Side-chain variation in a nanobody modelled against a bacterial Fido domain-containing protein

Target sequence: MRFLSLEEVIIIHDDQIERYGGSHGIRDLFLLESAIARLQTTFGGTDLYPSIFLKAAVLAHSLIKNHAFVDGNKRTGTVSMLVFLEINEYKLNISQKKLVEIILKVESGKWSLERFKKTIDINSSKIVK

Starting nanobody sequence: QVQLVESGGGMVQPGGSLRLSCAASGFTVGSSYMSWVRRAPGKGPEWVSTITKGGKYTSYADSVKGRFTISRDNAKNTLYLQMNSLKPEDTALYYCARLQLIIGFRLEYHWGQGTQVTVSS

Structure prediction before any mutation:
């Protein structure tokens, strides 16, 4: 299983700011590192987030909620999740409009992490080479 | 169309220095995220360093931090890796890489053929 590095998430952020505007800058580097490292957290030697789809959900949720960047946290969280799925050979088959609606529900707390994970799982397909 | 050609490798004693070069064609190095990656004998690829498009962020693997410096010369369309205080564990084939985020949320890499660095007494 491949994980996004700190540098890859920063590149995603820089790209999103370049494309769609907003302010550059990392507000809290520790919170950014924590959001990325969270995916590999173990408890008693057991992976706390054992599935790719749960890890994808946690990555997006943490990047959105931690507000580690000055600007573009929703965009960075969403695109980082999509890239994480892609590098692990999955594609999320949800329209961009519907995904924005889902992300807003996750941000507001109207969707649980479990519901978010389930939606990612159901709508993801393995990339065939 | 996109080509990356690494050079500057060689044999050096522990504690020595080398500067690797990566000549790019088919794109502008300053418009892309650029990386160095190495492959030691019997091992998979290991990320070494990255420089962002704006050049504001440079980053390094823990094993090379403080010893290696990534840089670029946009006028020559060339990426560099300055390697100081070299150790036997730095022995590897070093690749220059271009990183893109493209349609479909794919991270796409273009890699050169590599340049061999050998550190031994």
């Amino acid at each position: 299983m491949r994980f996004l590095s700190l540098e890859e998430v920063i590149i995603i952020h820089d790209d999103q700011i370049e494309r769609y505007g907003g302010s550059h800058g990392i507000r809290d580097l520790f919170l950014l590192e924590s959001a990325i490292a969270r995916l590999q957290t173990t408890f008693g030697g057991t992976d706390l987030y054992p599935s790719i789809f749960l890890k994808a959900a946690v990555l997006a949720h943490s990047l959105i909620k931690n507000h580690a960047f000055v600007d573009g946290n929703k965009r960075t969280g969403t695109v980082s999740m999509l890239v994480f799925l892609e590098i692990n050979e999955y594609k999320l088959n949800i329209s961009q409009k519907k995904l924005v609606e889902i992300i807003l529900k996750v941000e507001s707390g109207k969707w649980s992490l479990e519901r978010f994970k389930k939606t990612i799982d159901i709508n993801s397909s393995k990339i065939v080479k | 169309q996109v080509q990356l050609v690494e050079s500057g490798g060689g044999m050096v004693q522990p504690g020595g220095s080398l500067r690797l070069s990566c000549a790019a064609s088919g794109f502008t190095v300053g418009s892309s995220y650029m990386s160095w990656v190495r492959r030691a004998p019997g091992k998979g690829p290991e990320w070494v360093s990255t420089i962002t498009k704006g050049g504001k962020y440079t980053s390094y693997a823990d094993s090379v931090k403080g010893r290696f410096t990534i840089s670029r010369d946009n006028a020559k369309n060339t990426l560099y890796l300055q390697m100081n205080s070299l150790k036997p564990e730095d022995t590897a084939l070093y690749y220059c890489a271009r990183l893109q985020l493209i349609i479909g949320f794919r991270l796409e890499y273009h890699w050169g053929q590599g340049t061999q660095v050998t550190v031994s007494s």

The target is a bacterial Fido domain-containing protein, possibly one domain of it, and the binder is a 121-residue nanobody. Residues are numbered sequentially along each chain, without an antibody numbering scheme. The site on the target is mostly helical. One stretch, from Leu6 to Arg19, mixes the hydrophobic Ile10, Ile11 and Ile12 with the acidic Glu7, Glu8, Asp14, Asp15 and Glu18. The following loop carries His24 and Ile26, and another helical stretch supplies Val79, Leu82, Val83 and Glu86.

None of these binders has been made or assayed, so every structure and binding effect is a prediction. Each step makes one swap in the working design, the best variant up to that point. The starting nanobody has no reliably modelled position on the target.

The first step, Y109Q, replaces an aromatic ring with a polar amide in CDR3, the binder's third complementarity-determining loop. No contacts can be assigned to the original tyrosine. According to the model, the swap likely diminishes binding. The variant's placement is also uncertain, leaving the loss unexplained, and Tyr109 stays.

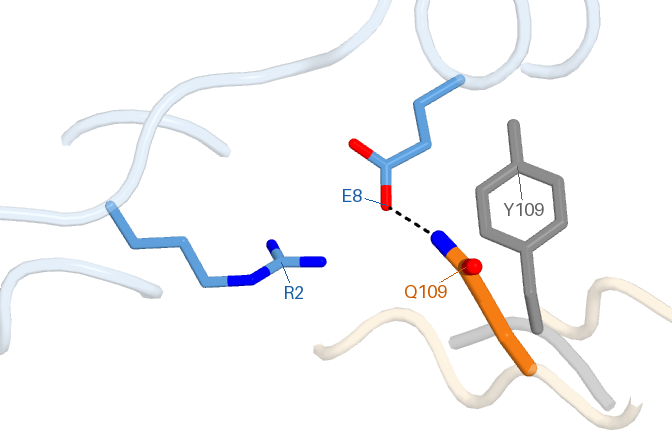
Y109Q near target Arg2 and Glu8, with the old binder laid onto the new pose, the old side chain in gray, the new one in orange and target residues in blue. These views use one predicted model apiece and draw its polar contacts as dashes; only those that persist from model to model count as bonds in the text.

The next swap evaluated is K53D, which reverses the charge of a CDR2 lysine whose partners are unknown. The result is predicted to be a looser binder than the working design. An added carboxylate may be unwelcome near an acidic surface, but there is no dependable complex to confirm this, and Lys53 is retained.

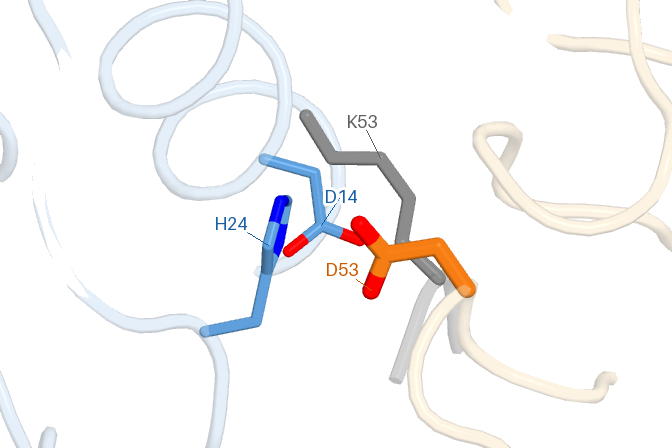
K53D near target Asp14 and His24, with the old binder laid onto the new pose.

F105V exchanges a CDR3 phenylalanine, also without assignable contacts, for a small branched side chain. The expectation is that this weakens binding. The pose remains unresolved, so a loss of hydrophobic surface is only a possible cause. Phe105 stays.

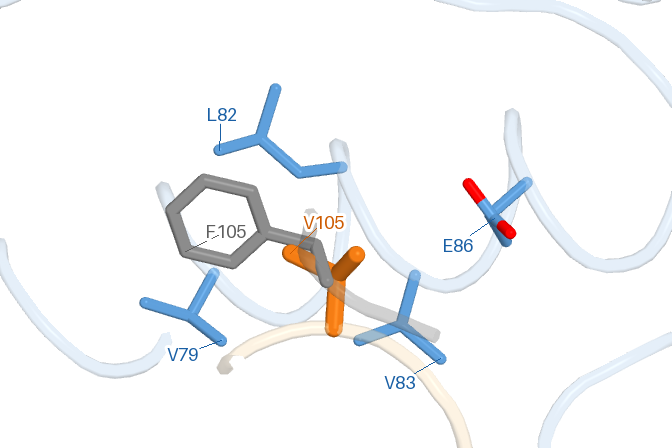
F105V with target Val79, Leu82, Val83 and Glu86.

L99W puts a bulky indole near the start of CDR3, where the leucine has no established partner. Predicted binding deteriorates after the swap. The tryptophan cannot be placed with confidence either, though it may simply be too large for the position, and it is discarded.

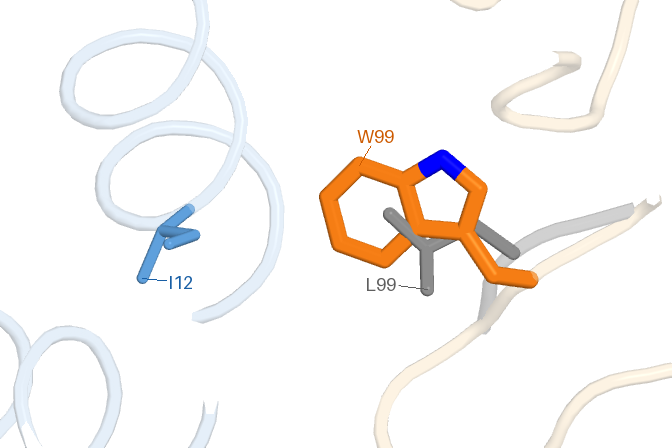
L99W near target Ile12, with the old binder laid onto the new pose.

L107K introduces a positive charge in place of another CDR3 leucine with undefined contacts. The model suggests that this reduces binding. No reliable complex emerges to explain the result, but an acidic site evidently does not reward a positive charge at every position. The working design is unchanged.

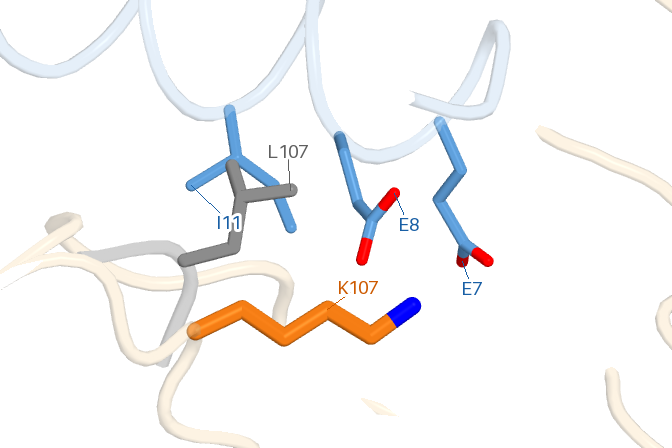
L107K near target Glu7, Glu8 and Ile11, with the old binder laid onto the new pose.

Under evaluation next is R106N, which trades the neighbouring CDR3 arginine, its contacts likewise unknown, for a shorter, neutral residue. The variant is computed to bind more loosely than the working design. Lost attraction to the acidic target is plausible, although the pose is too uncertain to show it, and Arg106 remains.

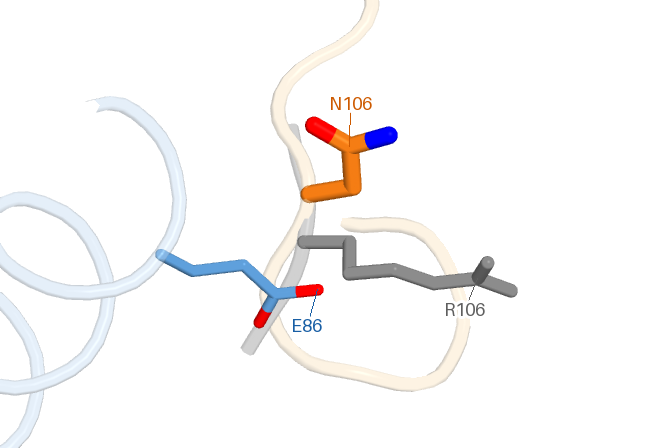
R106N with target Glu86.

L99I returns to the binder's Leu99, still without defined contacts, and moves its branch point closer to the backbone. This swap is expected to strengthen binding. The nanobody now takes up a credible pose, with Ile99 resting against target Glu7 and Ile11. Because leucine and isoleucine match in size and are similarly hydrophobic, shape is the likely cause: branching at the beta carbon may fit the helix better or steady the base of CDR3. L99I is carried forward.

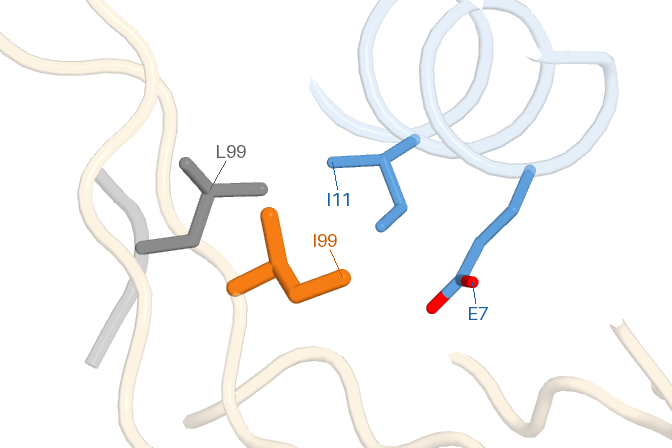
L99I with target Glu7 and Ile11.

I99P replaces that isoleucine, which lies against target Glu7 and Ile11, with proline. Modelled binding deteriorates sharply, and the complex loses its defined pose. Proline restricts the backbone and lacks an amide hydrogen, so it may distort the loop as well as give up the packing. Of the residues tried here, only isoleucine appears to combine a suitable size, shape and backbone, and it is kept.

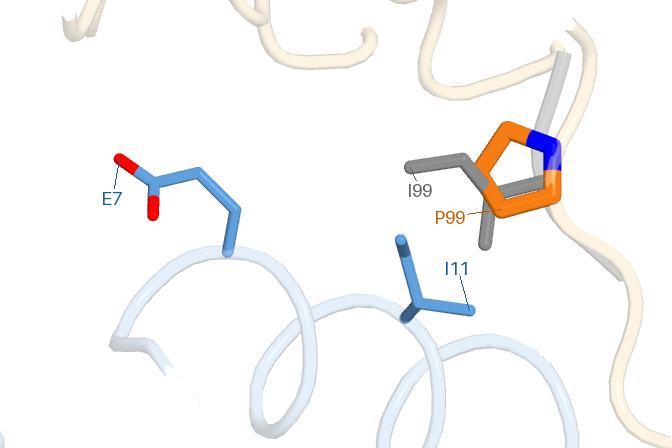
I99P with target Glu7 and Ile11.

F105Y adds a hydroxyl to the binder's Phe105, which now sits on the hydrophobic patch of target Val79, Leu82 and Val83. From what the model says, the swap likely has no effect on binding. Tyrosine covers the same residues. Taken with the earlier valine, this suggests that the patch is best served by a broad aromatic ring. The working design keeps phenylalanine.

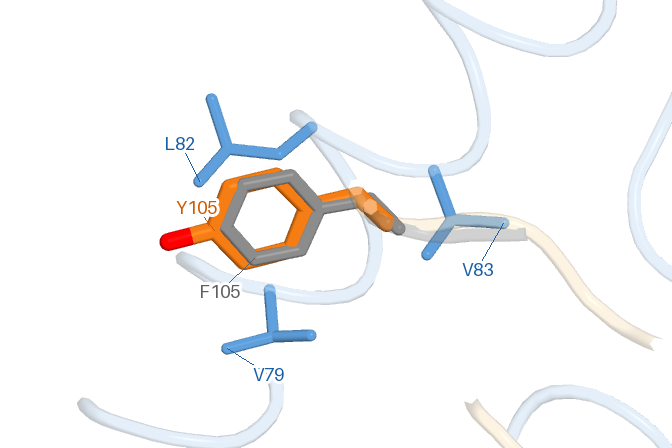
F105Y with target Val79, Leu82 and Val83.

The following step evaluates K56R, exchanging one basic residue for another in CDR2, where the lysine makes no persistent contact with the target. The result is predicted to be a much tighter binder than the working design. Arg56 forms salt bridges with target Asp14 and Glu18, and it both lies against and hydrogen bonds to target His24. Since the charge is unchanged, the advantage probably comes from the flat guanidinium group, which reaches further and donates hydrogen bonds in several directions.

The surrounding interface also shifts, which may contribute. Binder Tyr33 gains hydrogen bonds to target Asp14 and the backbone of Asp15, binder Tyr57 leaves target His24 and meets Ile10, and the framework residue Trp47 loses contact with target Leu6 and Ile10. K56R joins the working design.

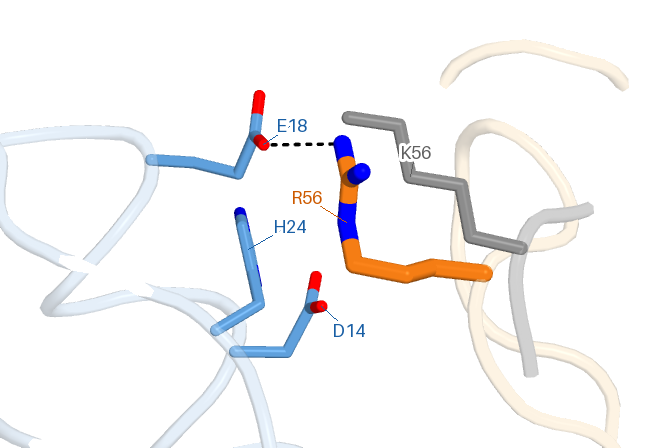
K56R with target Asp14, Glu18 and His24, with the old binder laid onto the new pose.

Y33W enlarges the CDR1 tyrosine that makes those hydrogen bonds and lies across target Ile11, Asp14 and Asp15. The prediction is that this greatly weakens binding. Tryptophan touches the same residues and still bonds to Asp14, but the bond to the Asp15 backbone disappears, while binder Tyr57 gains one to the backbone of target Gly25. The tyrosine hydroxyl may offer a geometry that the indole cannot reproduce, although such modest contact changes only partly explain so large a loss. Tyr33 stays.

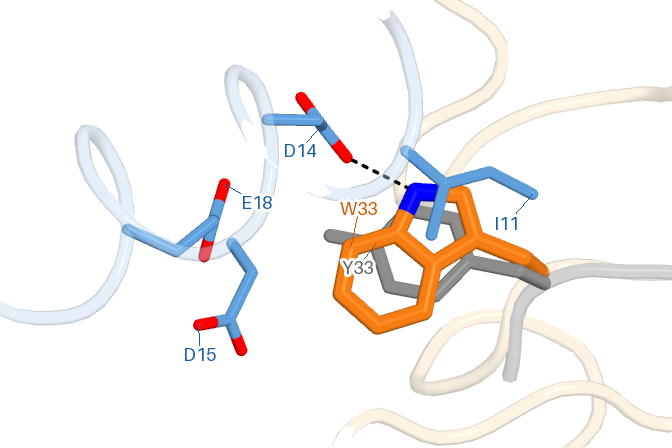
Y33W with target Ile11, Asp14, Asp15 and Glu18.

L107E places a carboxylate where the CDR3 leucine rests against target Glu8 and Val83. Computed binding falls steeply, and the variant can no longer be positioned reliably. Glutamate probably sacrifices the hydrophobic contact and is repelled by Glu8, so the working design retains leucine.

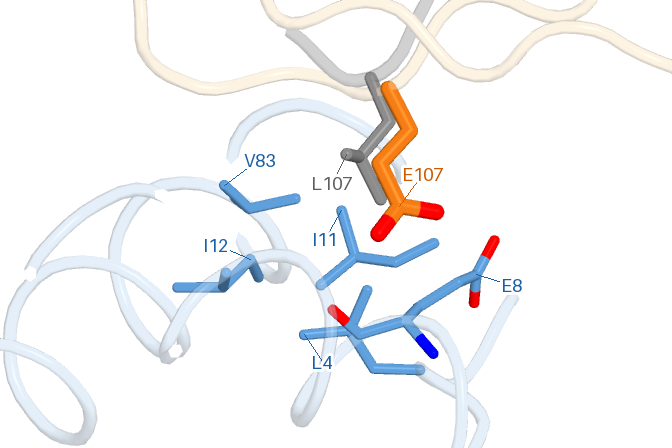
L107E among target Leu4, Glu8, Ile11, Ile12 and Val83, with the variant laid onto the earlier design's pose.

F105Y recurs, now alongside Arg56, with the binder's phenylalanine still on target Val79, Leu82 and Val83. The model indicates that binding is likely unaffected. Tyrosine preserves the packing and adds a hydrogen bond to target Gln96. Such a bond may yield little if it merely replaces bonds to water, and the swap is not adopted.

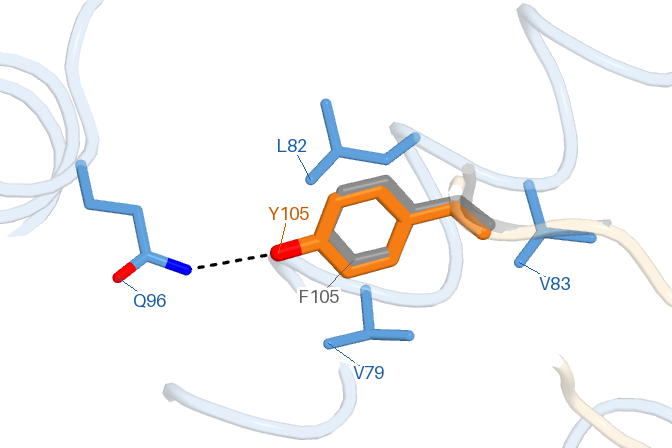
F105Y with target Val79, Leu82, Val83 and Gln96.

The swap considered next is G55D, which gives an acidic side chain to a CDR2 glycine that has no lasting contact with the target. The resulting binder is modelled as tighter than the working design. Asp55 has no regular partner on the target either, so the contacts do not explain the gain. An influence on the shape of the loop carrying Arg56 is conceivable. G55D is carried forward.

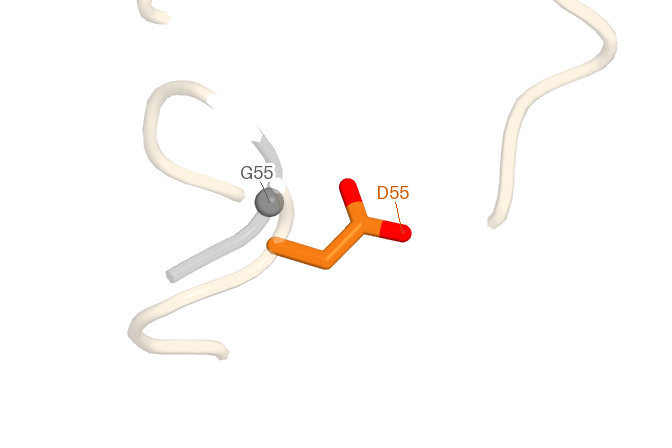
G55D, with no target residue close enough to be drawn.

F105Y is applied again with Asp55 in place, the binder's ring still covering target Val79, Leu82 and Val83. The expectation is that it leaves binding unchanged. Tyrosine engages the same patch, this time without the bond to Gln96, which supports the view that the ring matters and the hydroxyl is incidental. Phe105 remains.

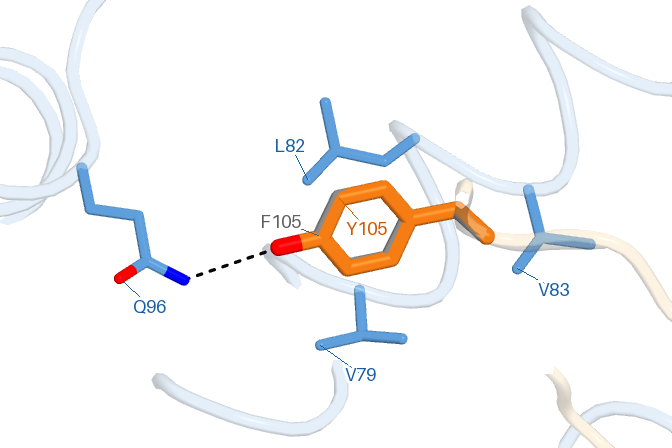
F105Y beside target Val79, Leu82, Val83 and Gln96.

T58I replaces a CDR2 threonine that makes no sustained target contact with a more hydrophobic residue, also branched at the beta carbon. Predicted binding improves after this swap. Ile58 does not engage the target consistently either, so the cause is not visible in the contacts and may lie within the nanobody itself. T58I enters the working design.

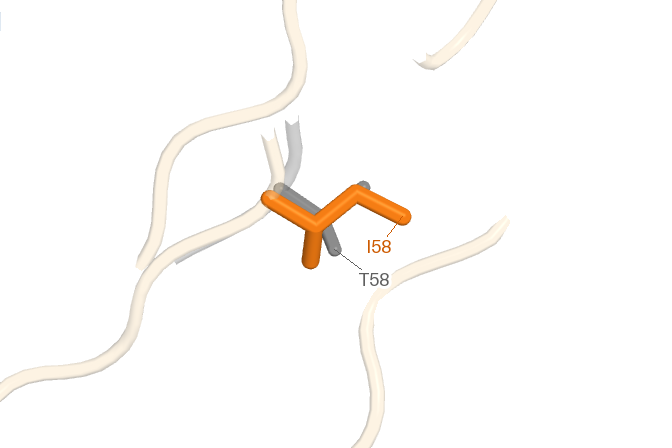
T58I, with no target residue near enough to be shown.

L107K is revisited in a design where the binder's leucine nestles against target Glu8, Ile12 and Val83. According to the model, the swap likely diminishes binding severely. The variant has no dependable pose, even though lysine could in principle pair with Glu8. Since both charges fare badly here, the position probably needs a nonpolar side chain to cover its hydrophobic neighbours. Leu107 is kept.

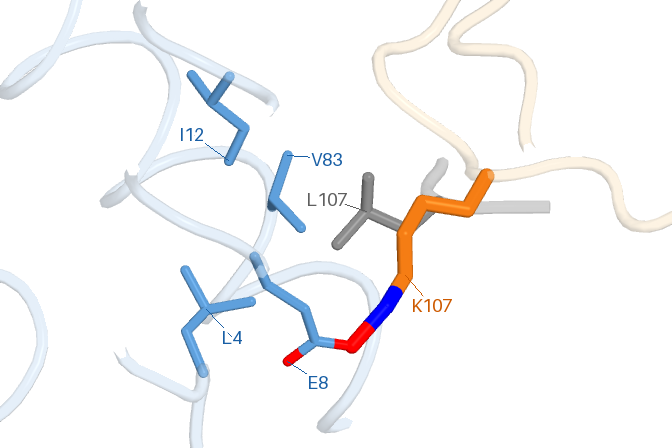
L107K with target Leu4, Glu8, Ile12 and Val83.

T52I is evaluated at a CDR2 threonine that only grazes target Ile10, Ile11 and Asp14. The variant is predicted to bind about as tightly as the working design. Ile52 makes fuller contact with target Ile10 and Asp14, and binder Ser59 gains a hydrogen bond to target Glu7. The added contact may be offset by the cost of crowding a carboxylate with a nonpolar group. Thr52 stays.

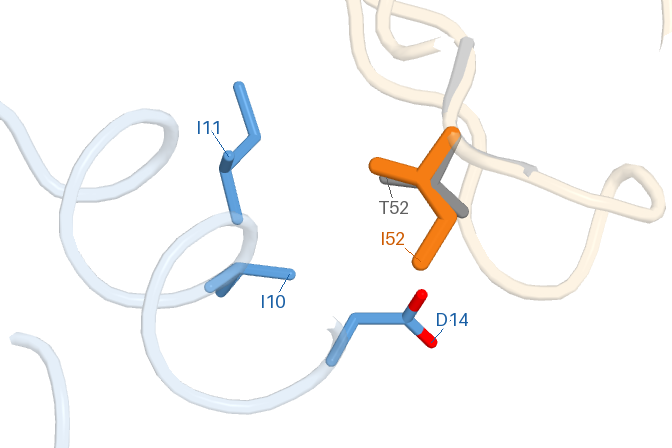
T52I with target Ile10, Ile11 and Asp14.

The best design of the series carries G55D, K56R, T58I and L99I. It is predicted to bind far better than the starting nanobody, and its interface is modelled with confidence.

Final nanobody sequence: QVQLVESGGGMVQPGGSLRLSCAASGFTVGSSYMSWVRRAPGKGPEWVSTITKGDRYISYADSVKGRFTISRDNAKNTLYLQMNSLKPEDTALYYCARIQLIIGFRLEYHWGQGTQVTVSS

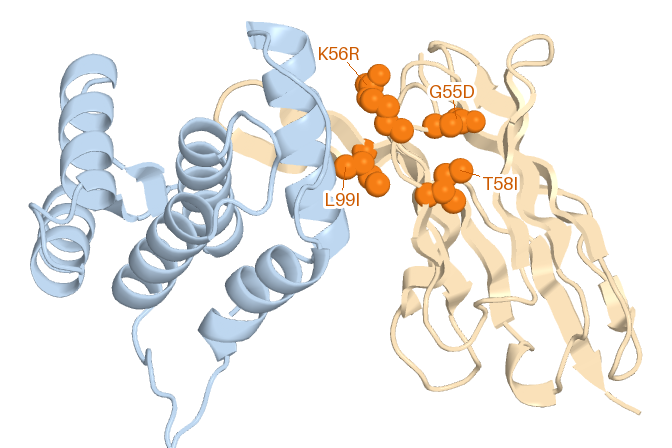
The whole final complex, with the target in pale blue, the binder in pale orange and the side chains that differ from the start as orange spheres.

The predictions favor a binder that meets this target's acidic residues with well-placed polar groups and covers its hydrophobic ones with side chains of suitable shape. Arginine at position 56 reaches target Asp14, Glu18 and His24, while tyrosine at 33 lies on target Ile11 and bonds to Asp14 and the Asp15 backbone. In CDR3, the preference is for isoleucine at 99 against target Ile11, phenylalanine or tyrosine at 105 over Val79, Leu82 and Val83, and leucine at 107 against Glu8, Ile12 and Val83.

Binder Arg106, which rests on target Glu86, and Tyr109, which hydrogen bonds to target Glu8, also appear worth keeping, as does Lys53, although each is varied only before a pose is established. Binder Asp55 and Ile58 are favored without steady target contact. The rest of the interface is not varied: binder Trp47 and Thr50 meet target Glu7, Tyr57 meets target Ile10 and Ile26, and Leu101 touches target Asp15 and bonds through its backbone to Arg19.

The changes to avoid, on these predictions, are a charge of either sign at binder position 107, proline or tryptophan at 99, tryptophan at 33 and a small residue such as valine at 105. Extra contact alone, as offered by Tyr105 or Ile52, brings no expected gain in binding.